The starting design is a 67-residue minibinder whose two helices lie against a bacterial carboxymuconolactone decarboxylase-like domain-containing protein. All structures and binding outcomes described here are computed, not measured.

Target: MTRLPNVKRDDLSPEDQKIWDRIAAVRVGVRTGAGGPFGVLMHLPALADRVAALEDYFRFDAALPAVDRELVILAAAREMGARYAWVRHEARGREVGTRTEAIETVRANGSLDKLTPRERLLVEIVRSLLRERRLSDELFAHALAELGRQQLIETVTLTGHYGLVALVVNGFDVPPPIGSVTF

Starting design: MTNDEIREEHLKEMRPIKRSAHRLVHRLAVQNGGLSDEAAEAAEELFSSLDRAEAAVLRIIAILDAE

Co-folded model of the target and the binder:
Amino acid sequence: MTRLPNVKRDDLSPEDQKIWDRIAAVRVGVRTGAGGPFGVLMHLPALADRVAALEDYFRFDAALPAVDRELVILAAAREMGARYAWVRHEARGREVGTRTEAIETVRANGSLDKLTPRERLLVEIVRSLLRERRLSDELFAHALAELGRQQLIETVTLTGHYGLVALVVNGFDVPPPIGSVTF
Amino acid sequence: MTNDEIREEHLKEMRPIKRSAHRLVHRLAVQNGGLSDEAAEAAEELFSSLDRAEAAVLRIIAILDAE
Repeated sequence: MTRLPNVKRDDLSPEDQKIWDRIAAVRVGVRTGAGGPFGVLMHLPALADRVAALEDYFRFDAALPAVDRELVILAAAREMGARYAWVRHEARGREVGTRTEAIETVRANGSLDKLTPRERLLVEIVRSLLRERRLSDELFAHALAELGRQQLIETVTLTGHYGLVALVVNGFDVPPPIGSVTF
Repeated sequence: MTNDEIREEHLKEMRPIKRSAHRLVHRLAVQNGGLSDEAAEAAEELFSSLDRAEAAVLRIIAILDAE
């Protein structure tokens, strides 16, 4: 059970209802009361709006393709123990074409041998950042060569965004949907 | 061309489409004071479909590159 009640639209000022409506338009979980991180963040609508805007960059404006985006998110969720984010993004990843073998490899937290070179690079970046809080010179050079500047910045920043999301869902005990399979 | 250069060529074409779909849904939501549950689910389907289309483009490119 989450440590804070999900914010209800009807309890918000008219101005803050506009923020809620914008966020909910592209996030089924917010609208349906499933909550997630935005069920917590909407206690502070101005903050929620800014977090949502960053997330929308990755969903709608980023150069990083959706198949890679979802793999990065899954790797971050696995490292952070963010089971809510895992459930949501496993479903999204399967829908947008992230390979089942890649998803299962990340879930198992084991060998990366079944990943393509690009998938392995992305997961290694996430793991290096979250476990070591840096990229080695070798990994950085490889990542820059393979992803280019824009997608490397996006991958690093997306990892951090889902670190933020993970801390919110874990810190406020936001559960995954009842009956879901995680890790 | 490398796989990364092919992916960058994709970005020139698909990214504006996804951005326009986002702006369309936002505009529709504003015009209607939010989206009903059914309309919001259709919007999610729109975004998922565009992400699948992107994946299909990348798959086409990968197949041609391997030939």

On the binder's first helix, H22 rests against target D56 and F60, and R19 forms a salt bridge with target D61. On the second, F47 covers target V26 and F60, E54 and L58 meet target P65, and D37, D51 and R52 pair with target R31, R69 and E95, respectively. Each mutant is built on the running best, initially this design, and only improvements are carried forward.

The complex bearing A55I is likely looser than that of the running best. Binder A55, on the second helix, only grazes target V67 and V96, and with isoleucine the binder cannot be placed reliably. The gap may be too narrow for a branched side chain.

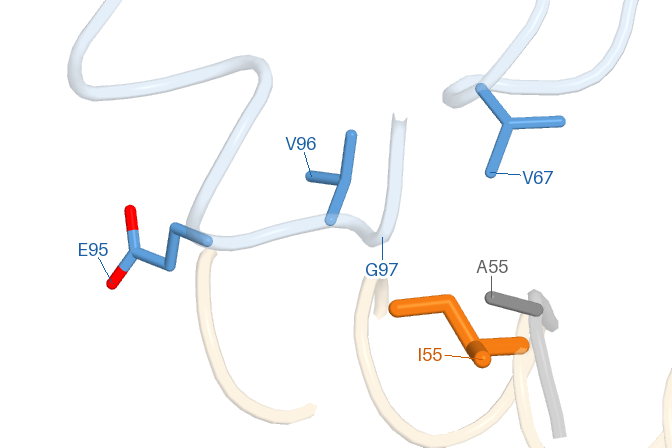
A55I near target V67 and V96, with the old side chain gray, the new one orange and target residues blue. Throughout, dashed lines are the polar contacts of just the one model drawn; only those that persist from model to model count as bonds in the text.

According to the structural model, L11W/A43Q/F47W/D51Y greatly decreases binding. Binder L11 and A43 are peripheral beforehand, whereas F47 covers target V26 and F60, and D51 pairs with target R69. No dependable arrangement emerges afterwards. Crowding and the loss of the carboxylate are plausible causes, but the substitutions cannot be separated.

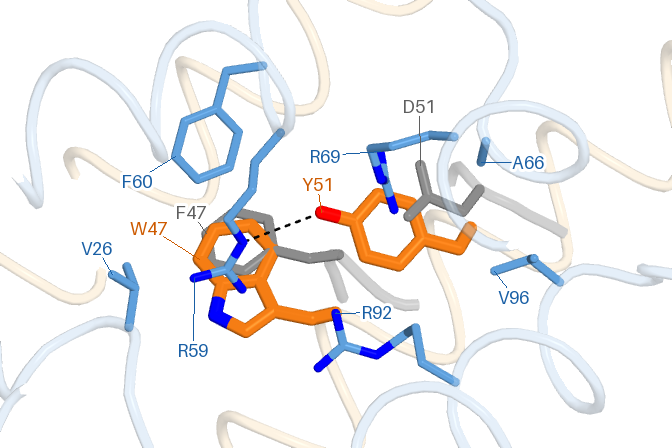
D51Y and F47W beside target V26, F60, A66 and R69.

The model indicates that H26K/A53Y greatly strengthens the interface, making this mutant the running best. Binder H26 lies against target R22, whereas lysine only brushes target R22 and D56. Position 53 makes no lasting target contact with either side chain, so local contacts do not explain the gain. Elsewhere, binder R19 acquires a main-chain hydrogen bond with target F60, and a like-charge approach between binder R7 and target R118 disappears, suggesting that the binder settles differently.

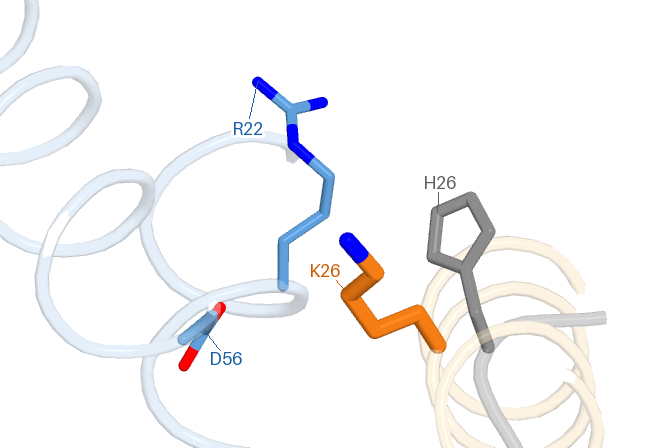
H26K beside target R22 and D56.

In the A40V variant, the predicted interaction is strengthened, and the substitution is carried forward. Alanine on the second helix touches target R31; valine instead reaches target A25 and V28, nonpolar partners that plausibly suit it. Binder V25 also meets target A25, and binder K26 gains a salt bridge with target D56.

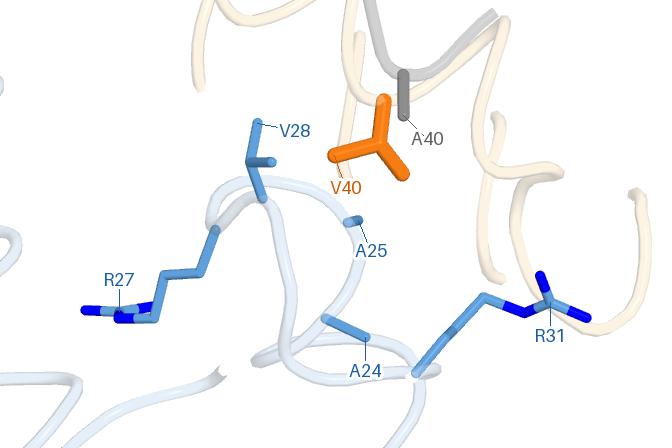
A40V among target A25, V28 and R31.

In the calculations, K18T/D51H appears to compromise binding. Threonine removes a positive charge near target R69 and hydrogen-bonds to the backbone of target F60. Histidine bonds to the backbone of target R59, but replaces the salt bridge to target R69 with a hydrogen bond. Binder S48 and R52 also lose their polar links to target E95. The new bonds seem not to repay the lost charge pairing.

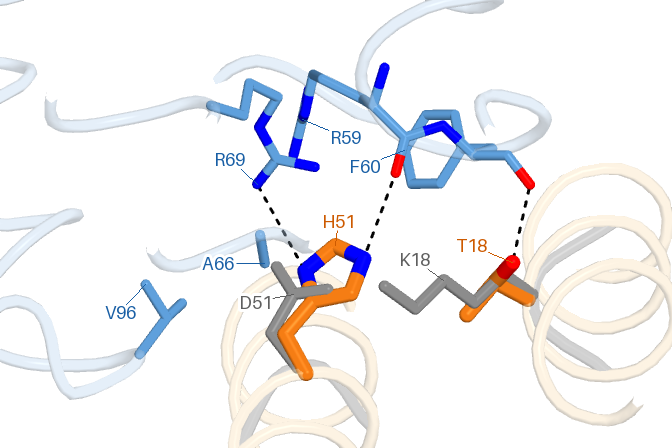
D51H and K18T near target R59, F60 and R69.

Once D37S is in the sequence, affinity is expected to be about the same. Binder D37 forms a salt bridge with target R31, whereas serine merely skims target R31 and T32. This pair appears dispensable, perhaps because water competes for both charges.

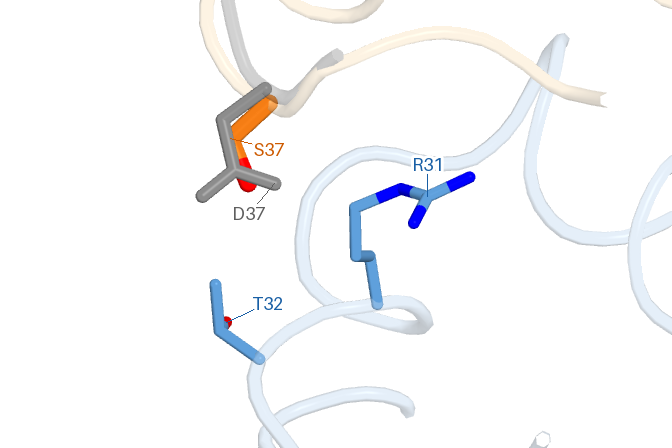
D37S beside target R31 and T32.

The complex bearing K18Q/S36Q/E54F/L58Y is likely much looser than that of the running best. Beforehand, binder K18 touches target F60, S36 lies near target R31, and E54 and L58 rest on target P65, with E54 also bonding to the backbone of target A66. The mutant has no reliable placement. Phenylalanine cannot supply that side-chain hydrogen bond, and two aromatic rings may crowd the proline.

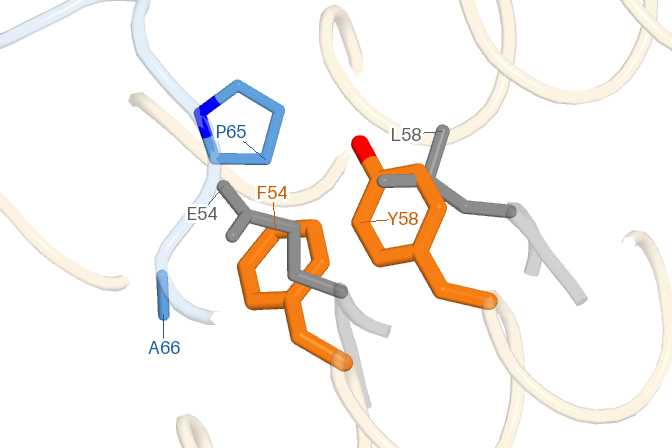
L58Y and E54F beside target P65 and A66.

According to the structural model, K26H/E67Q leaves binding essentially unaffected. Histidine keeps contact with target R22 but gives up the salt bridge to target D56, while the binder's terminal residue remains unengaged. This neutral reversion hints that the earlier gain owes more to Y53 than to K26, although A53Y is never tested alone.

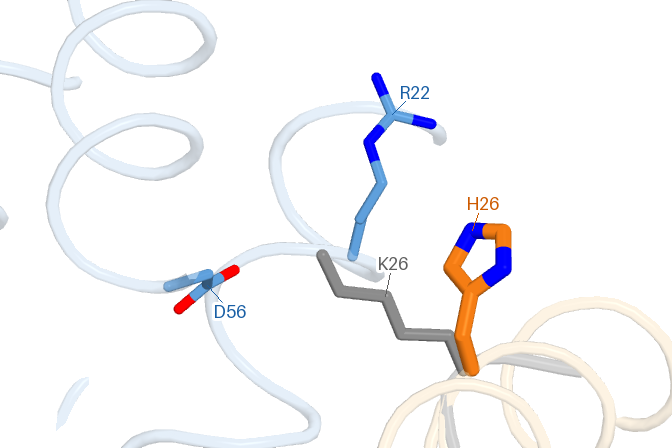
K26H beside target R22 and D56.

The model indicates that R27A/V40A/I61L/A62D strengthens the interface, and all four substitutions are kept. Binder position 40 returns from target A25 and V28 to target R31; the other three have no persistent target contact before or after. Meanwhile, binder A29 settles on target A25, and V30 on target K18 and R22. Since valine alone was favorable, the gain may come despite its removal, through a shift of the first helix.

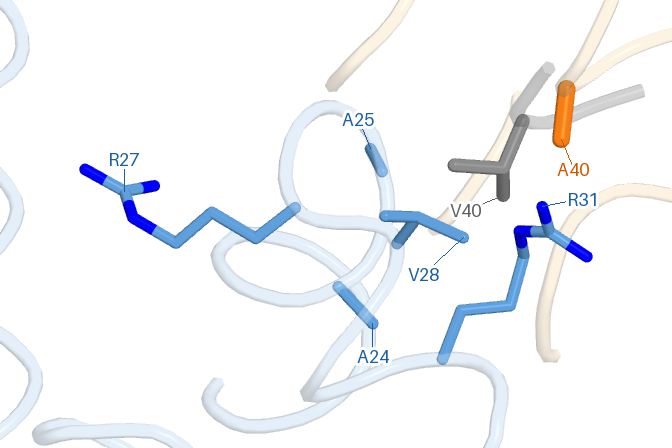
V40A among target A25, V28 and R31.

In the L11M/H22K/A29N/R52K variant, the predicted interaction is severely weakened. Binder H22 fits among target V26, D56 and F60, hydrogen-bonding to the aspartate; lysine retains only F60 of these and pairs with target D61. Binder K52 lacks the salt bridge to target E95, and the main-chain bond to target F60 disappears. These losses seem to outweigh a new bond from N29 to the backbone of target D21. Binder M11, like leucine, stays on target P65.

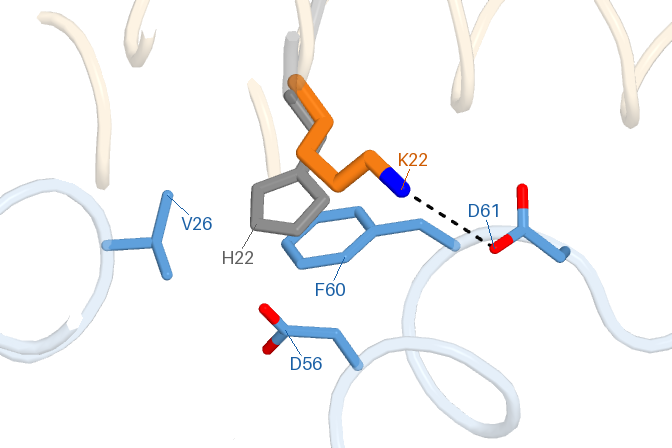
H22K among target V26, D56, F60 and D61.

In the calculations, K18R/V30I/G33N/S48D appears to compromise binding heavily. Binder D48 replaces a hydrogen bond to target E95 with a probably repulsive meeting of carboxylates, and I30 loses target K18. Although R18 stays on target F60 and the backbone of N33 bonds to target R9, the main-chain link to target F60 is again lost.

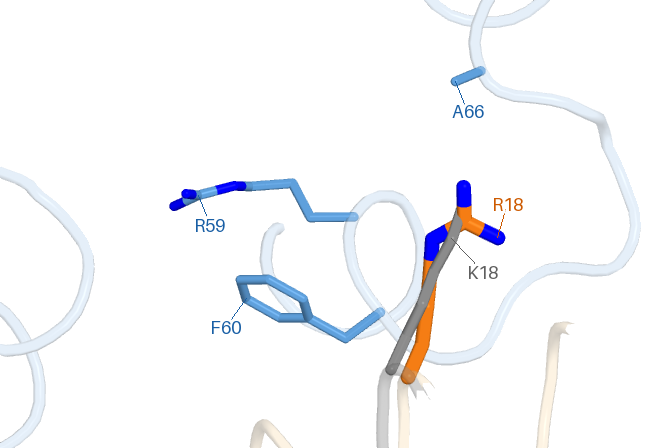
K18R near target R59, F60 and A66.

Once L11Y/V30A/D37S/L58F is in the sequence, affinity is expected to be far lower. Tyrosine leaves target P65 to hydrogen-bond with target D61 and Q150, while F58 remains on that proline. Binder A30 and S37 lose their contacts, and the main-chain bond to target F60 breaks. As D37S alone was neutral earlier, likelier causes are the loss of valine's packing or displacement by the larger rings.

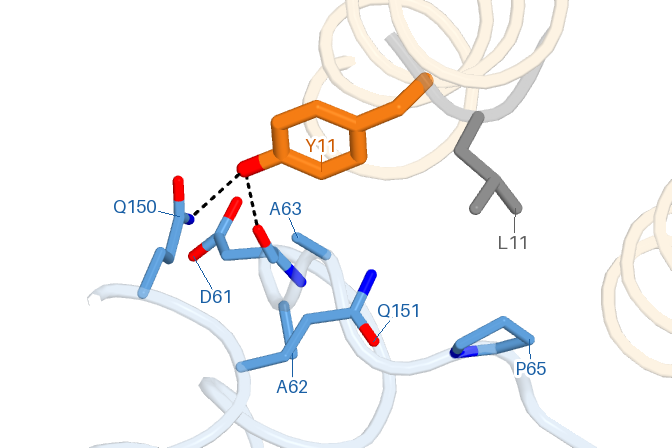
L11Y near target D61, A62, A63, P65 and Q150.

The complex bearing R15S/G33R is likely about as tight as that of the running best. Serine keeps the hydrogen bond to the backbone of target D61 while dropping the salt bridge, which thus seems to matter little. In the binder's loop, arginine, like glycine, only grazes target R9 and D21.

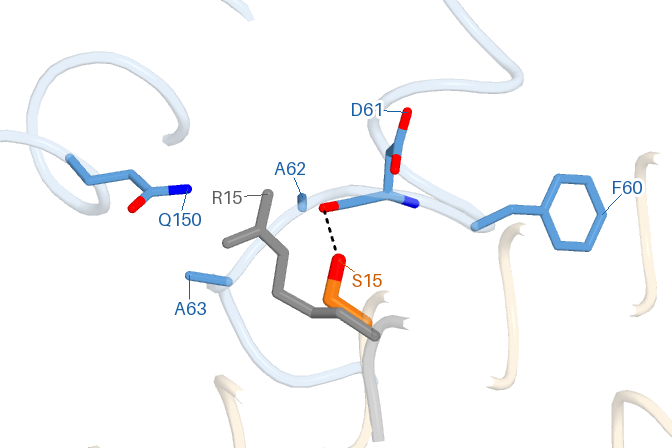
R15S near target D61, A62 and A63.

According to the structural model, R19G leaves binding largely unaffected. The salt bridge to target D61 goes with the side chain, but glycine preserves the main-chain bond to target F60. The backbone appears to be this position's useful part.

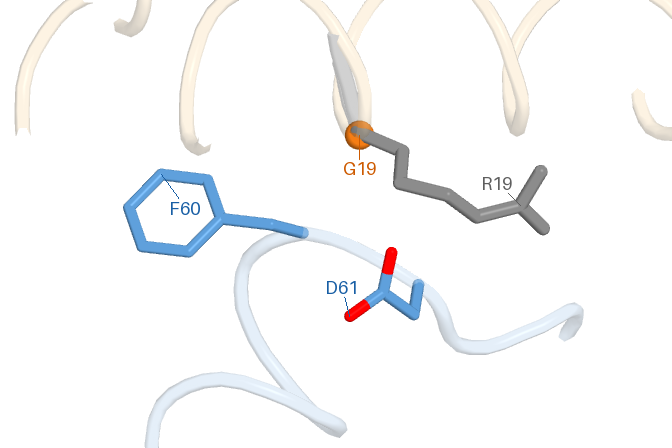
R19G beside target F60 and D61.

The model indicates that K18F/H22L greatly weakens the interface. Both new side chains retain their predecessors' packing around target F60, but leucine cannot hydrogen-bond to target D56. The main-chain bond to target F60 also disappears, suggesting that nonpolar contact alone is insufficient here.

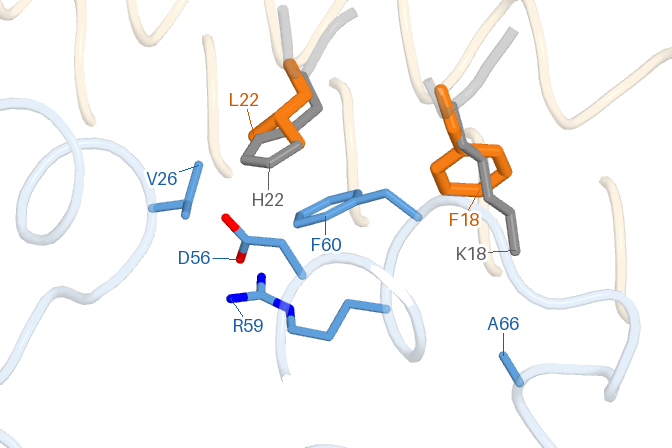
H22L and K18F around target V26, D56 and F60.

In the R15H/A29Y/F47E/D51L variant, the predicted interaction is much weaker, and the binder finds no trustworthy placement. Glutamate puts charge where F47 covered target V26 and F60, while leucine removes the partner of target R69. Both are plausible mismatches, though histidine near target D61 and a bulky tyrosine at target A25 may contribute.

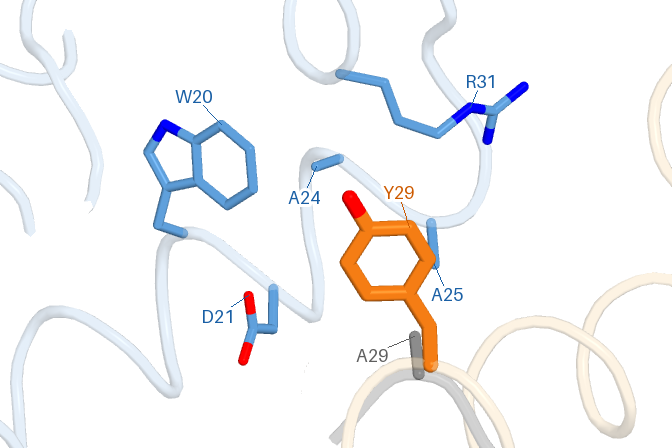
A29Y near target D21, A24 and A25.

The best design overall therefore carries H26K/R27A/A53Y/I61L/A62D. It is predicted to bind far better than the start, with a confidently modelled interface.

Final design: MTNDEIREEHLKEMRPIKRSAHRLVKALAVQNGGLSDEAAEAAEELFSSLDRYEAAVLRILDILDAE

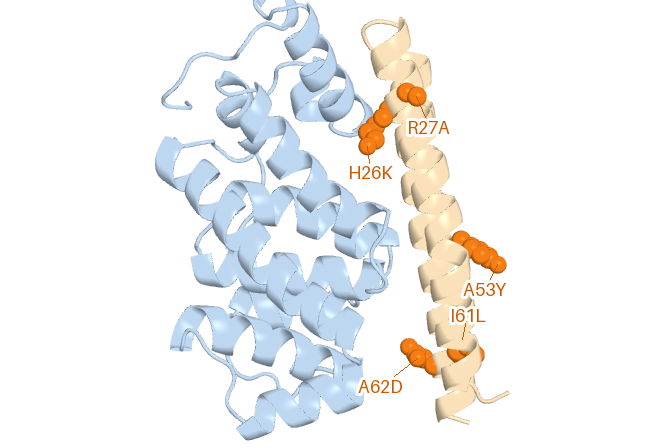
The final complex, with the target pale blue, the binder pale orange and side chains that differ from the start as orange spheres.

The predictions favor a binder centered on target F60, with an aromatic F47 over target V26 and F60, a histidine at 22 that both packs and bonds to target D56, and a carboxylate at 51 facing target R69. They also favor a main-chain bond from position 19 to target F60, whose loss repeatedly accompanies large declines. Around this center, they favor keeping binder K18 on target F60, L11, E54 and L58 on target P65, S48 and R52 as polar partners of target E95, and compact nonpolar residues at 29 and 30. These preferences rest mostly on combined substitutions.

The salt bridges from binder positions 15, 19, 26 and 37 each appear expendable. The predictions disfavor branched bulk at 55 and, less certainly, larger rings near target P65, an acid beside target E95, and charge at 47. None of the retained substitutions makes a steady target contact in the final model, so their predicted benefit probably lies in how they position the helices that do.